# Side-chain changes in a minibinder against a Campylobacter bactofilin

The target is a bactofilin family protein from Campylobacter.

Target sequence: PTSSSSTETTVINSGSRIEGKFNIASMLQVDGELSRIIHSESIVVIGKNGNLKGEIQADKILVNGYYEGQLEANSLEILAGGVVNGEVSTQKIS

Starting binder: NPGFTRMLLQVEIDEDGNQILIAHFDEKDQARVFSPLPDYRVVLLEDDPDRPGWKRAIFRPIEN

Structure prediction before any mutation:
């Protein structure tokens, strides 16, 4: 049975290395390596050991690990230890 | 998109463990670059040494 709660999350686990074009409707947690093109309708969280490279678009992006490339989001939150390197287009950075 | 601000951004951790944000932008966009950073204070603003007509700014989180 499908739940309508906000607990649904797609997770790229540590040790994974995945490349491609992704369209994610729910929250995306990146704890491994993800690259190329990521489109999300919700929140993308790059965990402390996560590494995301390429083009990313989301409603909100939280960076606790490493991001490089072109980023577009309504909100970008950079957590302690987060690293960002590239083009950023956003309404708010916190 | 309307309301969005575009910049080249480098977010790094300094020697004391504090985050700093280094932004590079066309000088004509300076006011727009500061708009999305209400929780940060500018520490340095200078001409970009590598890009004529651009600015380089360093921001730090506002401390309470």
């Amino acid at each position: 049975p499908t739940s309508s709660s906000s607990t649904e999350t797609t997770v790229i686990n540590s040790g994974s290395r995945i490349e491609g074009k992704f369209n994610i409707a729910s929250m995306l947690q990146v704890d491994g390596e993800l690259s190329r093109i990521i489109h999300s309708e919700s929140i993308v969280v790059i965990g402390k050991n996560g590494n995301l490279k390429g083009e990313i678009q989301a409603d909100k992006i939280l960076v606790n690990g490493y991001y490089e490339g072109q980023l577009e989001a309504n909100s970008l939150e950079i957590l302690a230890g987060g690293v960002v390197n590239g083009e950023v287009s956003t309404q708010k950075i916190s | 998109n309307p309301g969005f601000t575009r910049m080249l951004l480098q977010v790094e951790i300094d020697e004391d463990g504090n985050q700093i944000l280094i932004a590079h932008f066309d000088e004509k966009d300076q006011a727009r670059v500061f708009s999305p950073l209400p929780d940060y204070r500018v520490v340095l603003l200078e001409d970009d040494p590598d890009r004529p007509g651009w600015k380089r700014a360093i921001f730090r989180p506002i401390e309470n």

All structures and outcomes here are computed predictions, untested by experiment.

## Variant 1: F4D

F4D is expected to hurt. The binder's loop residue F4 rests against target E72, A73, N74, S89, T90 and Q91. With aspartate, no reliable pose emerges, perhaps because a short, charged group cannot cover this broad patch.

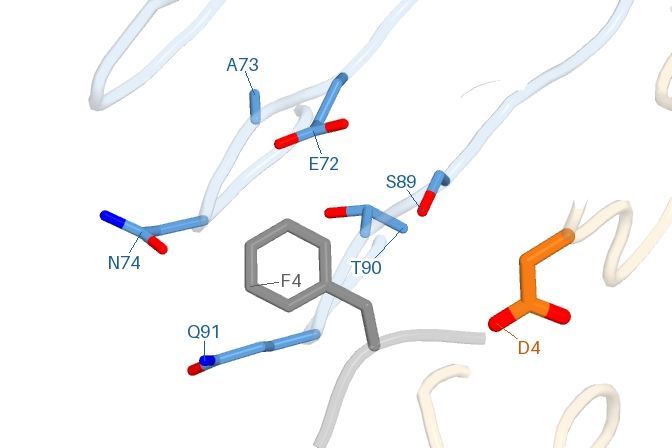
F4D overlaid on the earlier pose, with the old side chain gray, the new one orange, and target E72–N74 and S89–Q91 blue. Here and below, any dashes link polar atoms that lie close in one sampled model; the text goes by what most predictions agree on, which may be fewer bonds.

## Variant 2: M7Q

The calculation strongly disfavors M7Q. In the binder's first strand, M7 pairs its backbone with target V88 and contacts target I93. Glutamine leaves the pose uncertain; although similar in length, it is probably too polar for these hydrophobic neighbors.

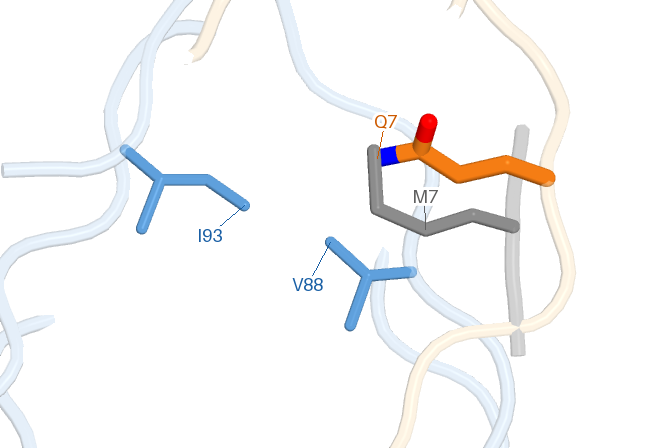
M7Q beside target V88 and I93.

## Variant 3: P36N

P36N is expected to help and becomes the best design so far. This helix position keeps its backbone hydrogen bond to target I93, trades packing against K92 for Q91, and adds a hydrogen bond to the T90 backbone, which proline's side chain cannot offer. Elsewhere, binder Q19 gains a bond to the target I78 backbone, while binder N1 loses its bond to target E72.

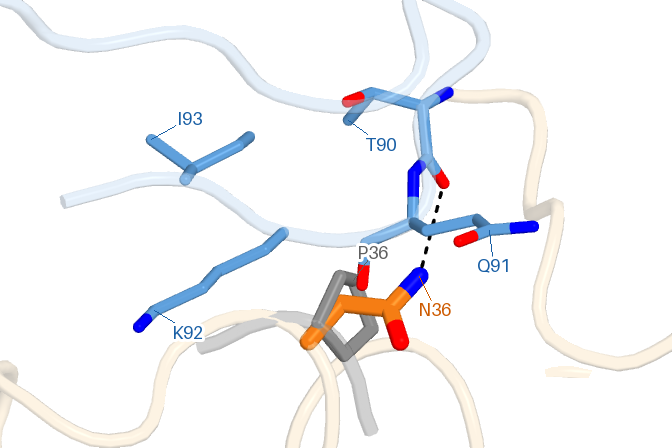
P36N beside target T90–I93.

## Variant 4: P2E

P2E makes little predicted difference and is not kept. Proline and glutamate alike only graze target Q91 from this loop.

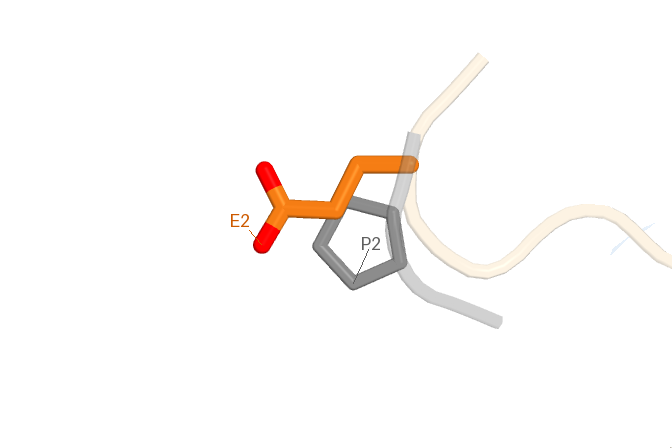
P2E, with no target residue near enough to draw.

## Variant 5: L9Y, P38R

Together, L9Y and P38R are expected to give a much weaker binder. In the first strand, L9 pairs with target G86 and contacts V88; in a shifted pose, tyrosine pairs with V84 and meets I78 and I93. Loop residue R38 reaches target Q91 and K92, but binder F4 slides off target A73, N74 and T90. The altered strand alignment may outweigh the new contacts.

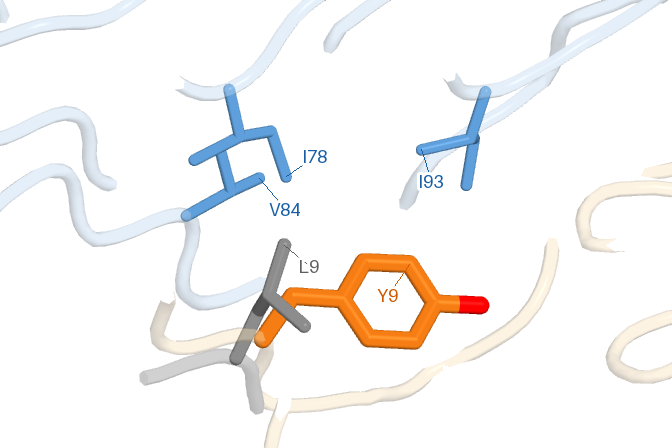
L9Y near target I78, V84 and I93, with the old binder overlaid on the new pose.

## Variant 6: Q10E, Q19M

Q10E with Q19M is disfavored. Binder position 10 stays marginal to the interface. In the second strand, methionine touches target I78 but cannot reproduce Q19's hydrogen bond to its backbone, a plausible cost.

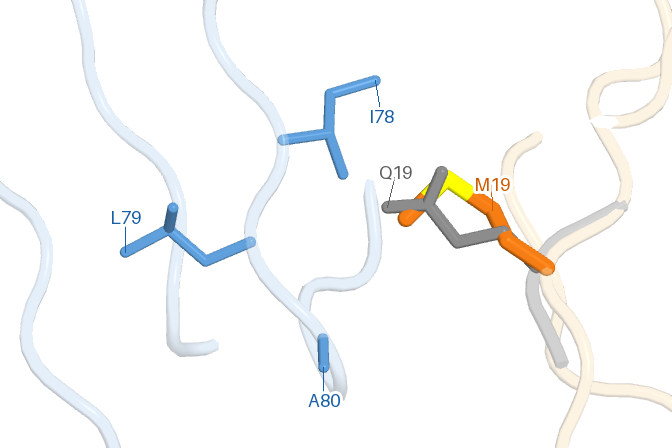
Q19M beside target I78, L79 and A80.

## Variant 7: E12G, N36V

The calculation strongly favors E12G with N36V, and both carry forward. Valine retains the packing against target Q91 and the backbone bond to I93 but gives up the bond to T90, which thus appears dispensable. In the first strand, E12 has no stable contact, and glycine only brushes target G82. These contacts do not explain the large gain, and neither change is isolated.

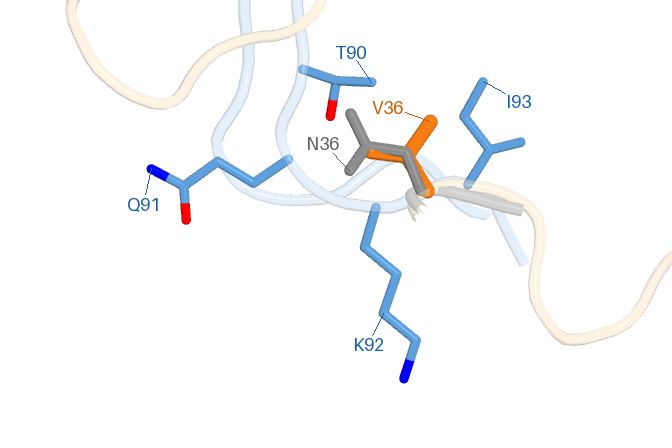
N36V beside target T90–I93.

## Variant 8: F4Y, M7Q, D39K, Y40W

Combining F4Y, M7Q, D39K and Y40W is expected to hurt. Y4 covers the same patch as phenylalanine and adds hydrogen bonding to target N74. However, binder Q7 and W40 both lose target I93, and bonds from binder positions 40 and 19 to the target backbone disappear. K39 stays peripheral. Uncovering I93 may cost more than the tyrosine supplies.

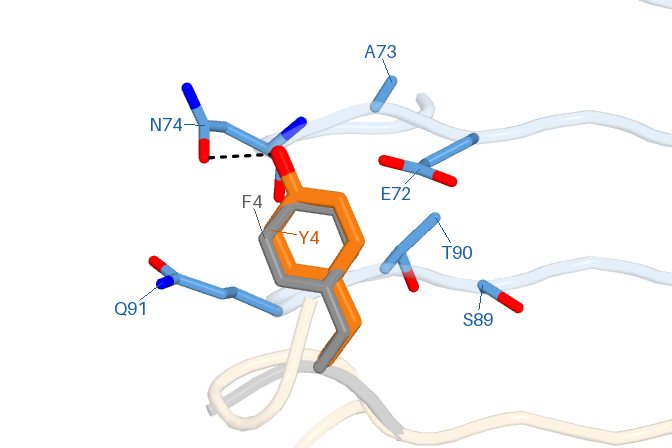
F4Y against target E72–N74 and S89–Q91.

## Variant 9: L21D

L21D is strongly disfavored. This second-strand leucine only skims target I93, and aspartate makes no lasting contact. Yet binder V11 and Y40 lose their packing against target V84 and I93, respectively, and binder Q19 loses its bond to target I78. Leucine probably supports the interface from behind, where a charge is poorly tolerated.

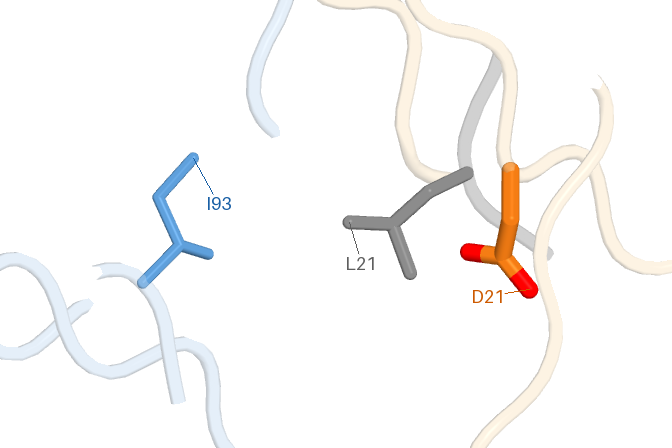
L21D near target I93.

## Variant 10: M7K

A much weaker binder is expected from M7K. Lysine leaves target I93, and its backbone pairs with G86 instead of V88. As the pose shifts, binder F4 moves toward target Q70, E87 and V88. The strand may slip to avoid burying a charge.

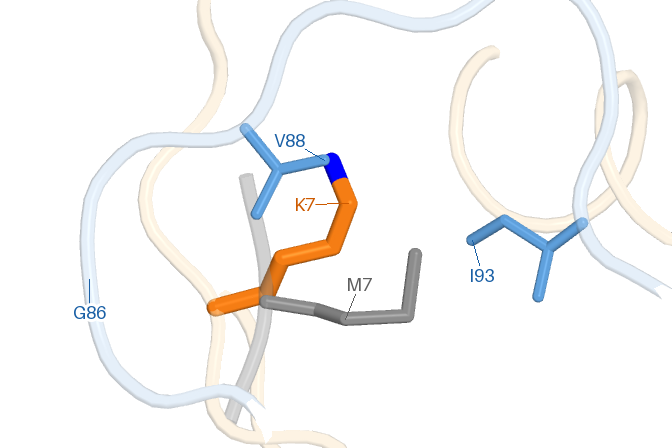
M7K near target G86, V88 and I93, with the old binder overlaid on the new pose.

## Variant 11: V42P

The calculation is essentially indifferent to V42P, which is dropped. Neither residue at this third-strand position engages the target consistently.

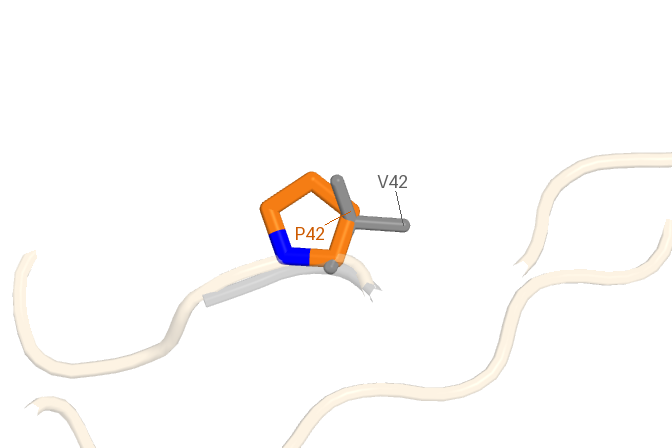
V42P, with no target residue within drawing range.

## Variant 12: G12Q, N18D, S35A, D50E

G12Q, N18D, S35A and D50E leave the prediction about level and are not adopted. None of the new residues holds a target contact. Losing the faint touch between binder G12 and target G82 shows no cost here, suggesting that glycine is not essential.

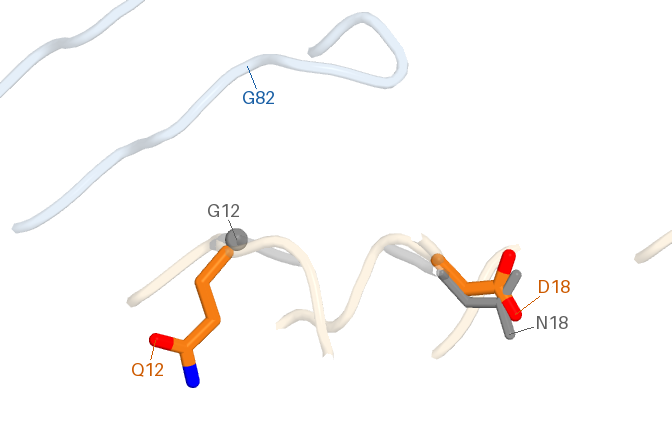
G12Q and N18D with target G82.

## Variant 13: T5F, R6K, Q19R, V36L

T5F, R6K, Q19R and V36L are together expected to hurt badly. The pose shifts, with first-strand position 5 pairing to target V88 instead of T90. K6 touches target E87 without R6's salt bridge. Although L36 adds packing against target T90 and I93, and R19 reaches the S94 backbone, these gains apparently cannot offset the slipped strand.

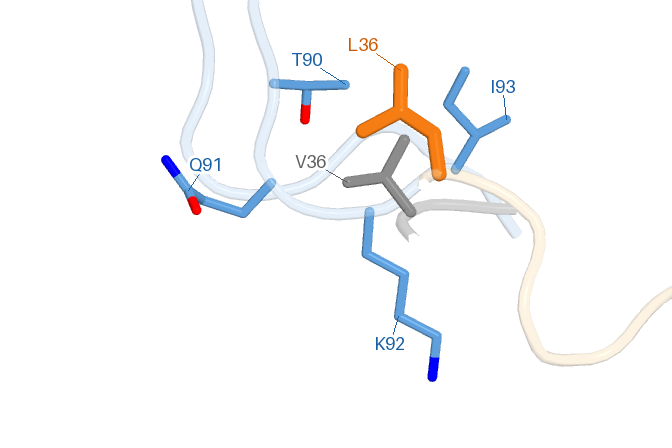
V36L beside target T90–I93.

## Variant 14: M7F, Q19N

The pair M7F and Q19N is strongly disfavored. F7 preserves the contacts with target V88 and I93, and N19 still bonds to the I78 backbone. Binder Y40 loses its bond to target S94, while binder P38 gains contact with target K92. A rigid ring might crowd the site, but the contacts hardly explain so large a penalty.

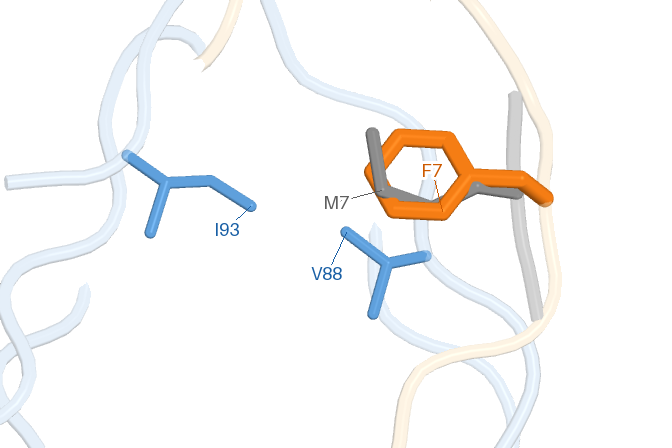
M7F beside target V88 and I93.

## Variant 15: M7I, V36Y, D39H, Y40Q

With M7I, V36Y, D39H and Y40Q, binding is expected to be much weaker. I7 slips to pair with target G86, as lysine does, and binder F4 is again displaced. Y36 lies against target T90 and I93, but loop residues H39 and Q40 disengage, removing Y40's hold on target I93 and S94. A hydrophobic residue at position 7 does not seem to guarantee the alignment.

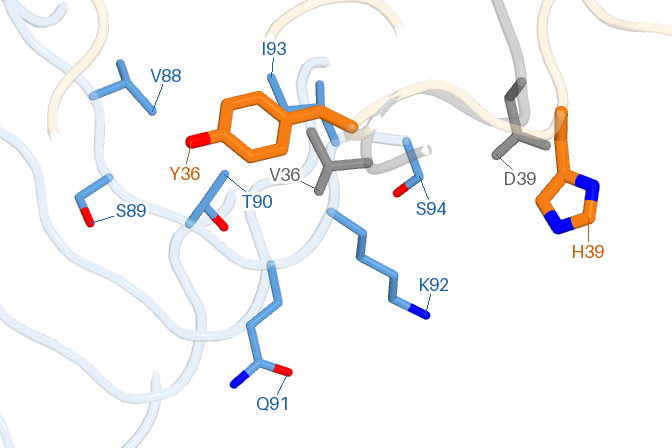
V36Y and D39H along target V88–S94.

## Variant 16: F4V, R6M, L8P, P38K

The calculation heavily disfavors F4V, R6M, L8P and P38K together. V4 largely vacates the phenylalanine patch, and M6 moves into part of it. Binder positions 6 and 8 leave target E87, K38 finds no stable partner, and the strand slides the opposite way, pairing binder M7 with target T90. Proline, which suits strands poorly, may contribute.

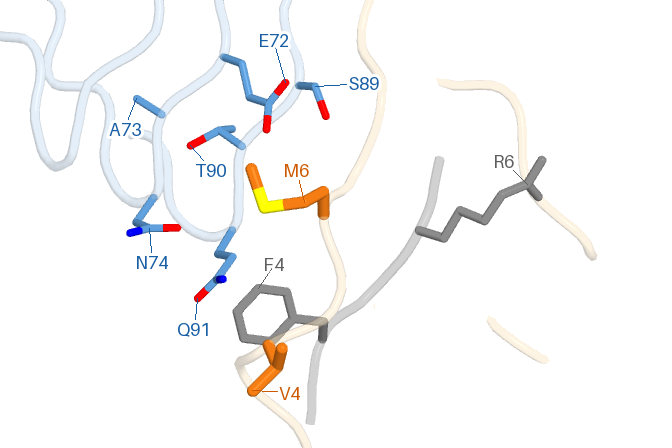
F4V and R6M near target E72–N74 and S89–Q91, with the old binder overlaid on the new pose.

## Variant 17: G3N, P38G, L44R, D50E

G3N, P38G, L44R and D50E are expected to yield a stronger binder, and all enter the best design so far. Loop residue N3 settles against target Q91, which glycine only grazes. G38, R44 and E50 have no persistent target contacts, but binder V36 gains target K92 and I93, and binder D39 forms a salt bridge with K92. Removing proline may let that loop adjust, though no change can be credited alone.

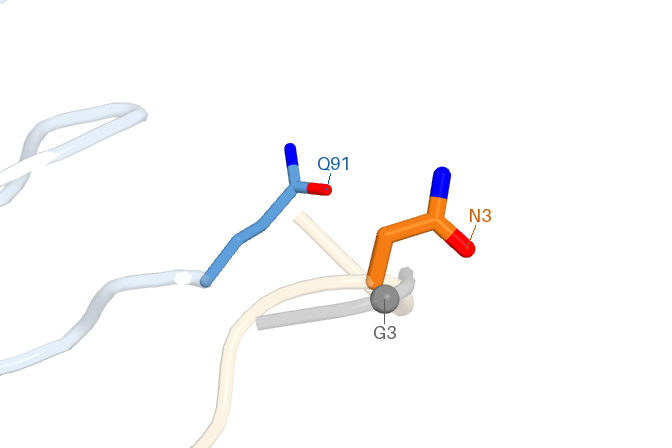
G3N beside target Q91.

## Variant 18: N3Y

N3Y is expected to be roughly neutral and is not retained. Both side chains lean on target Q91, so the larger ring seems to add nothing.

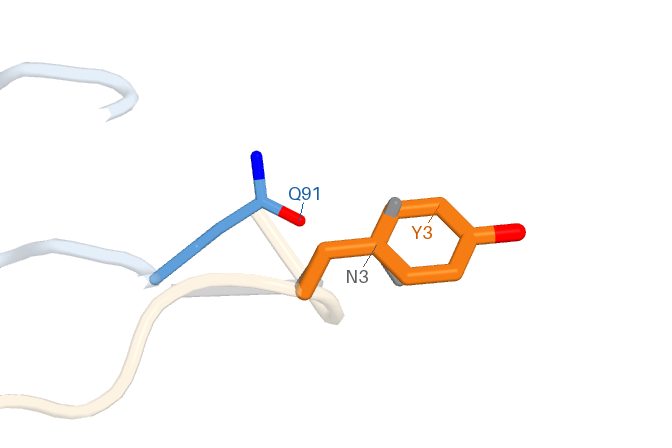
N3Y beside target Q91.

## The final design and what the target wants

Variant 17 is best overall and strongly favored over the start. It carries G3N, E12G, P36V, P38G, L44R and D50E, and its interface is predicted with confidence.

Final binder: NPNFTRMLLQVGIDEDGNQILIAHFDEKDQARVFSVLGDYRVVRLEDDPERPGWKRAIFRPIEN

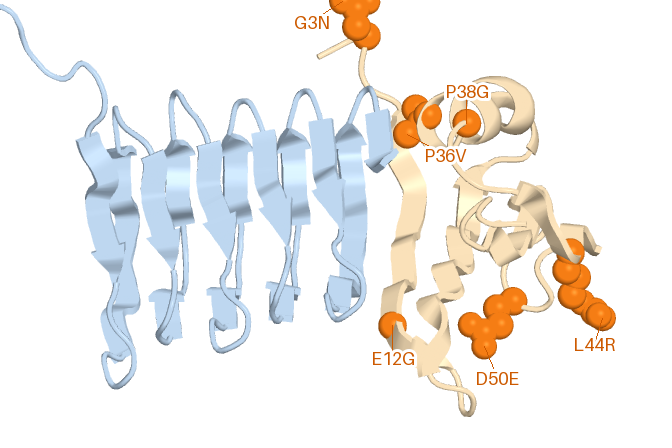
The final complex, with the target pale blue, the binder pale orange, and side chains that differ from the start as orange spheres.

The predictions favor a binder strand held in one alignment, with T5, M7, L9 and V11 pairing to the backbones of target T90, V88, G86 and V84. Beside it, they favor an aromatic ring at binder position 4 and a flexible, hydrophobic methionine at 7. Binder V36, L37 and Y40 join M7 around target I93, probably supported by nonpolar L21.

The favored design also has polar links from binder R6 to target E87, D39 to K92, and Q19 to the I78 and L79 backbones, although none is tested alone. Binder positions 2, 3 and 42 tolerate the single changes tried.

The predictions argue against aspartate at binder position 4 or 21, polar or charged residues at 7, and combinations that uncover target I93. Every variant that shifts the strand is strongly disfavored, whatever new contacts it makes.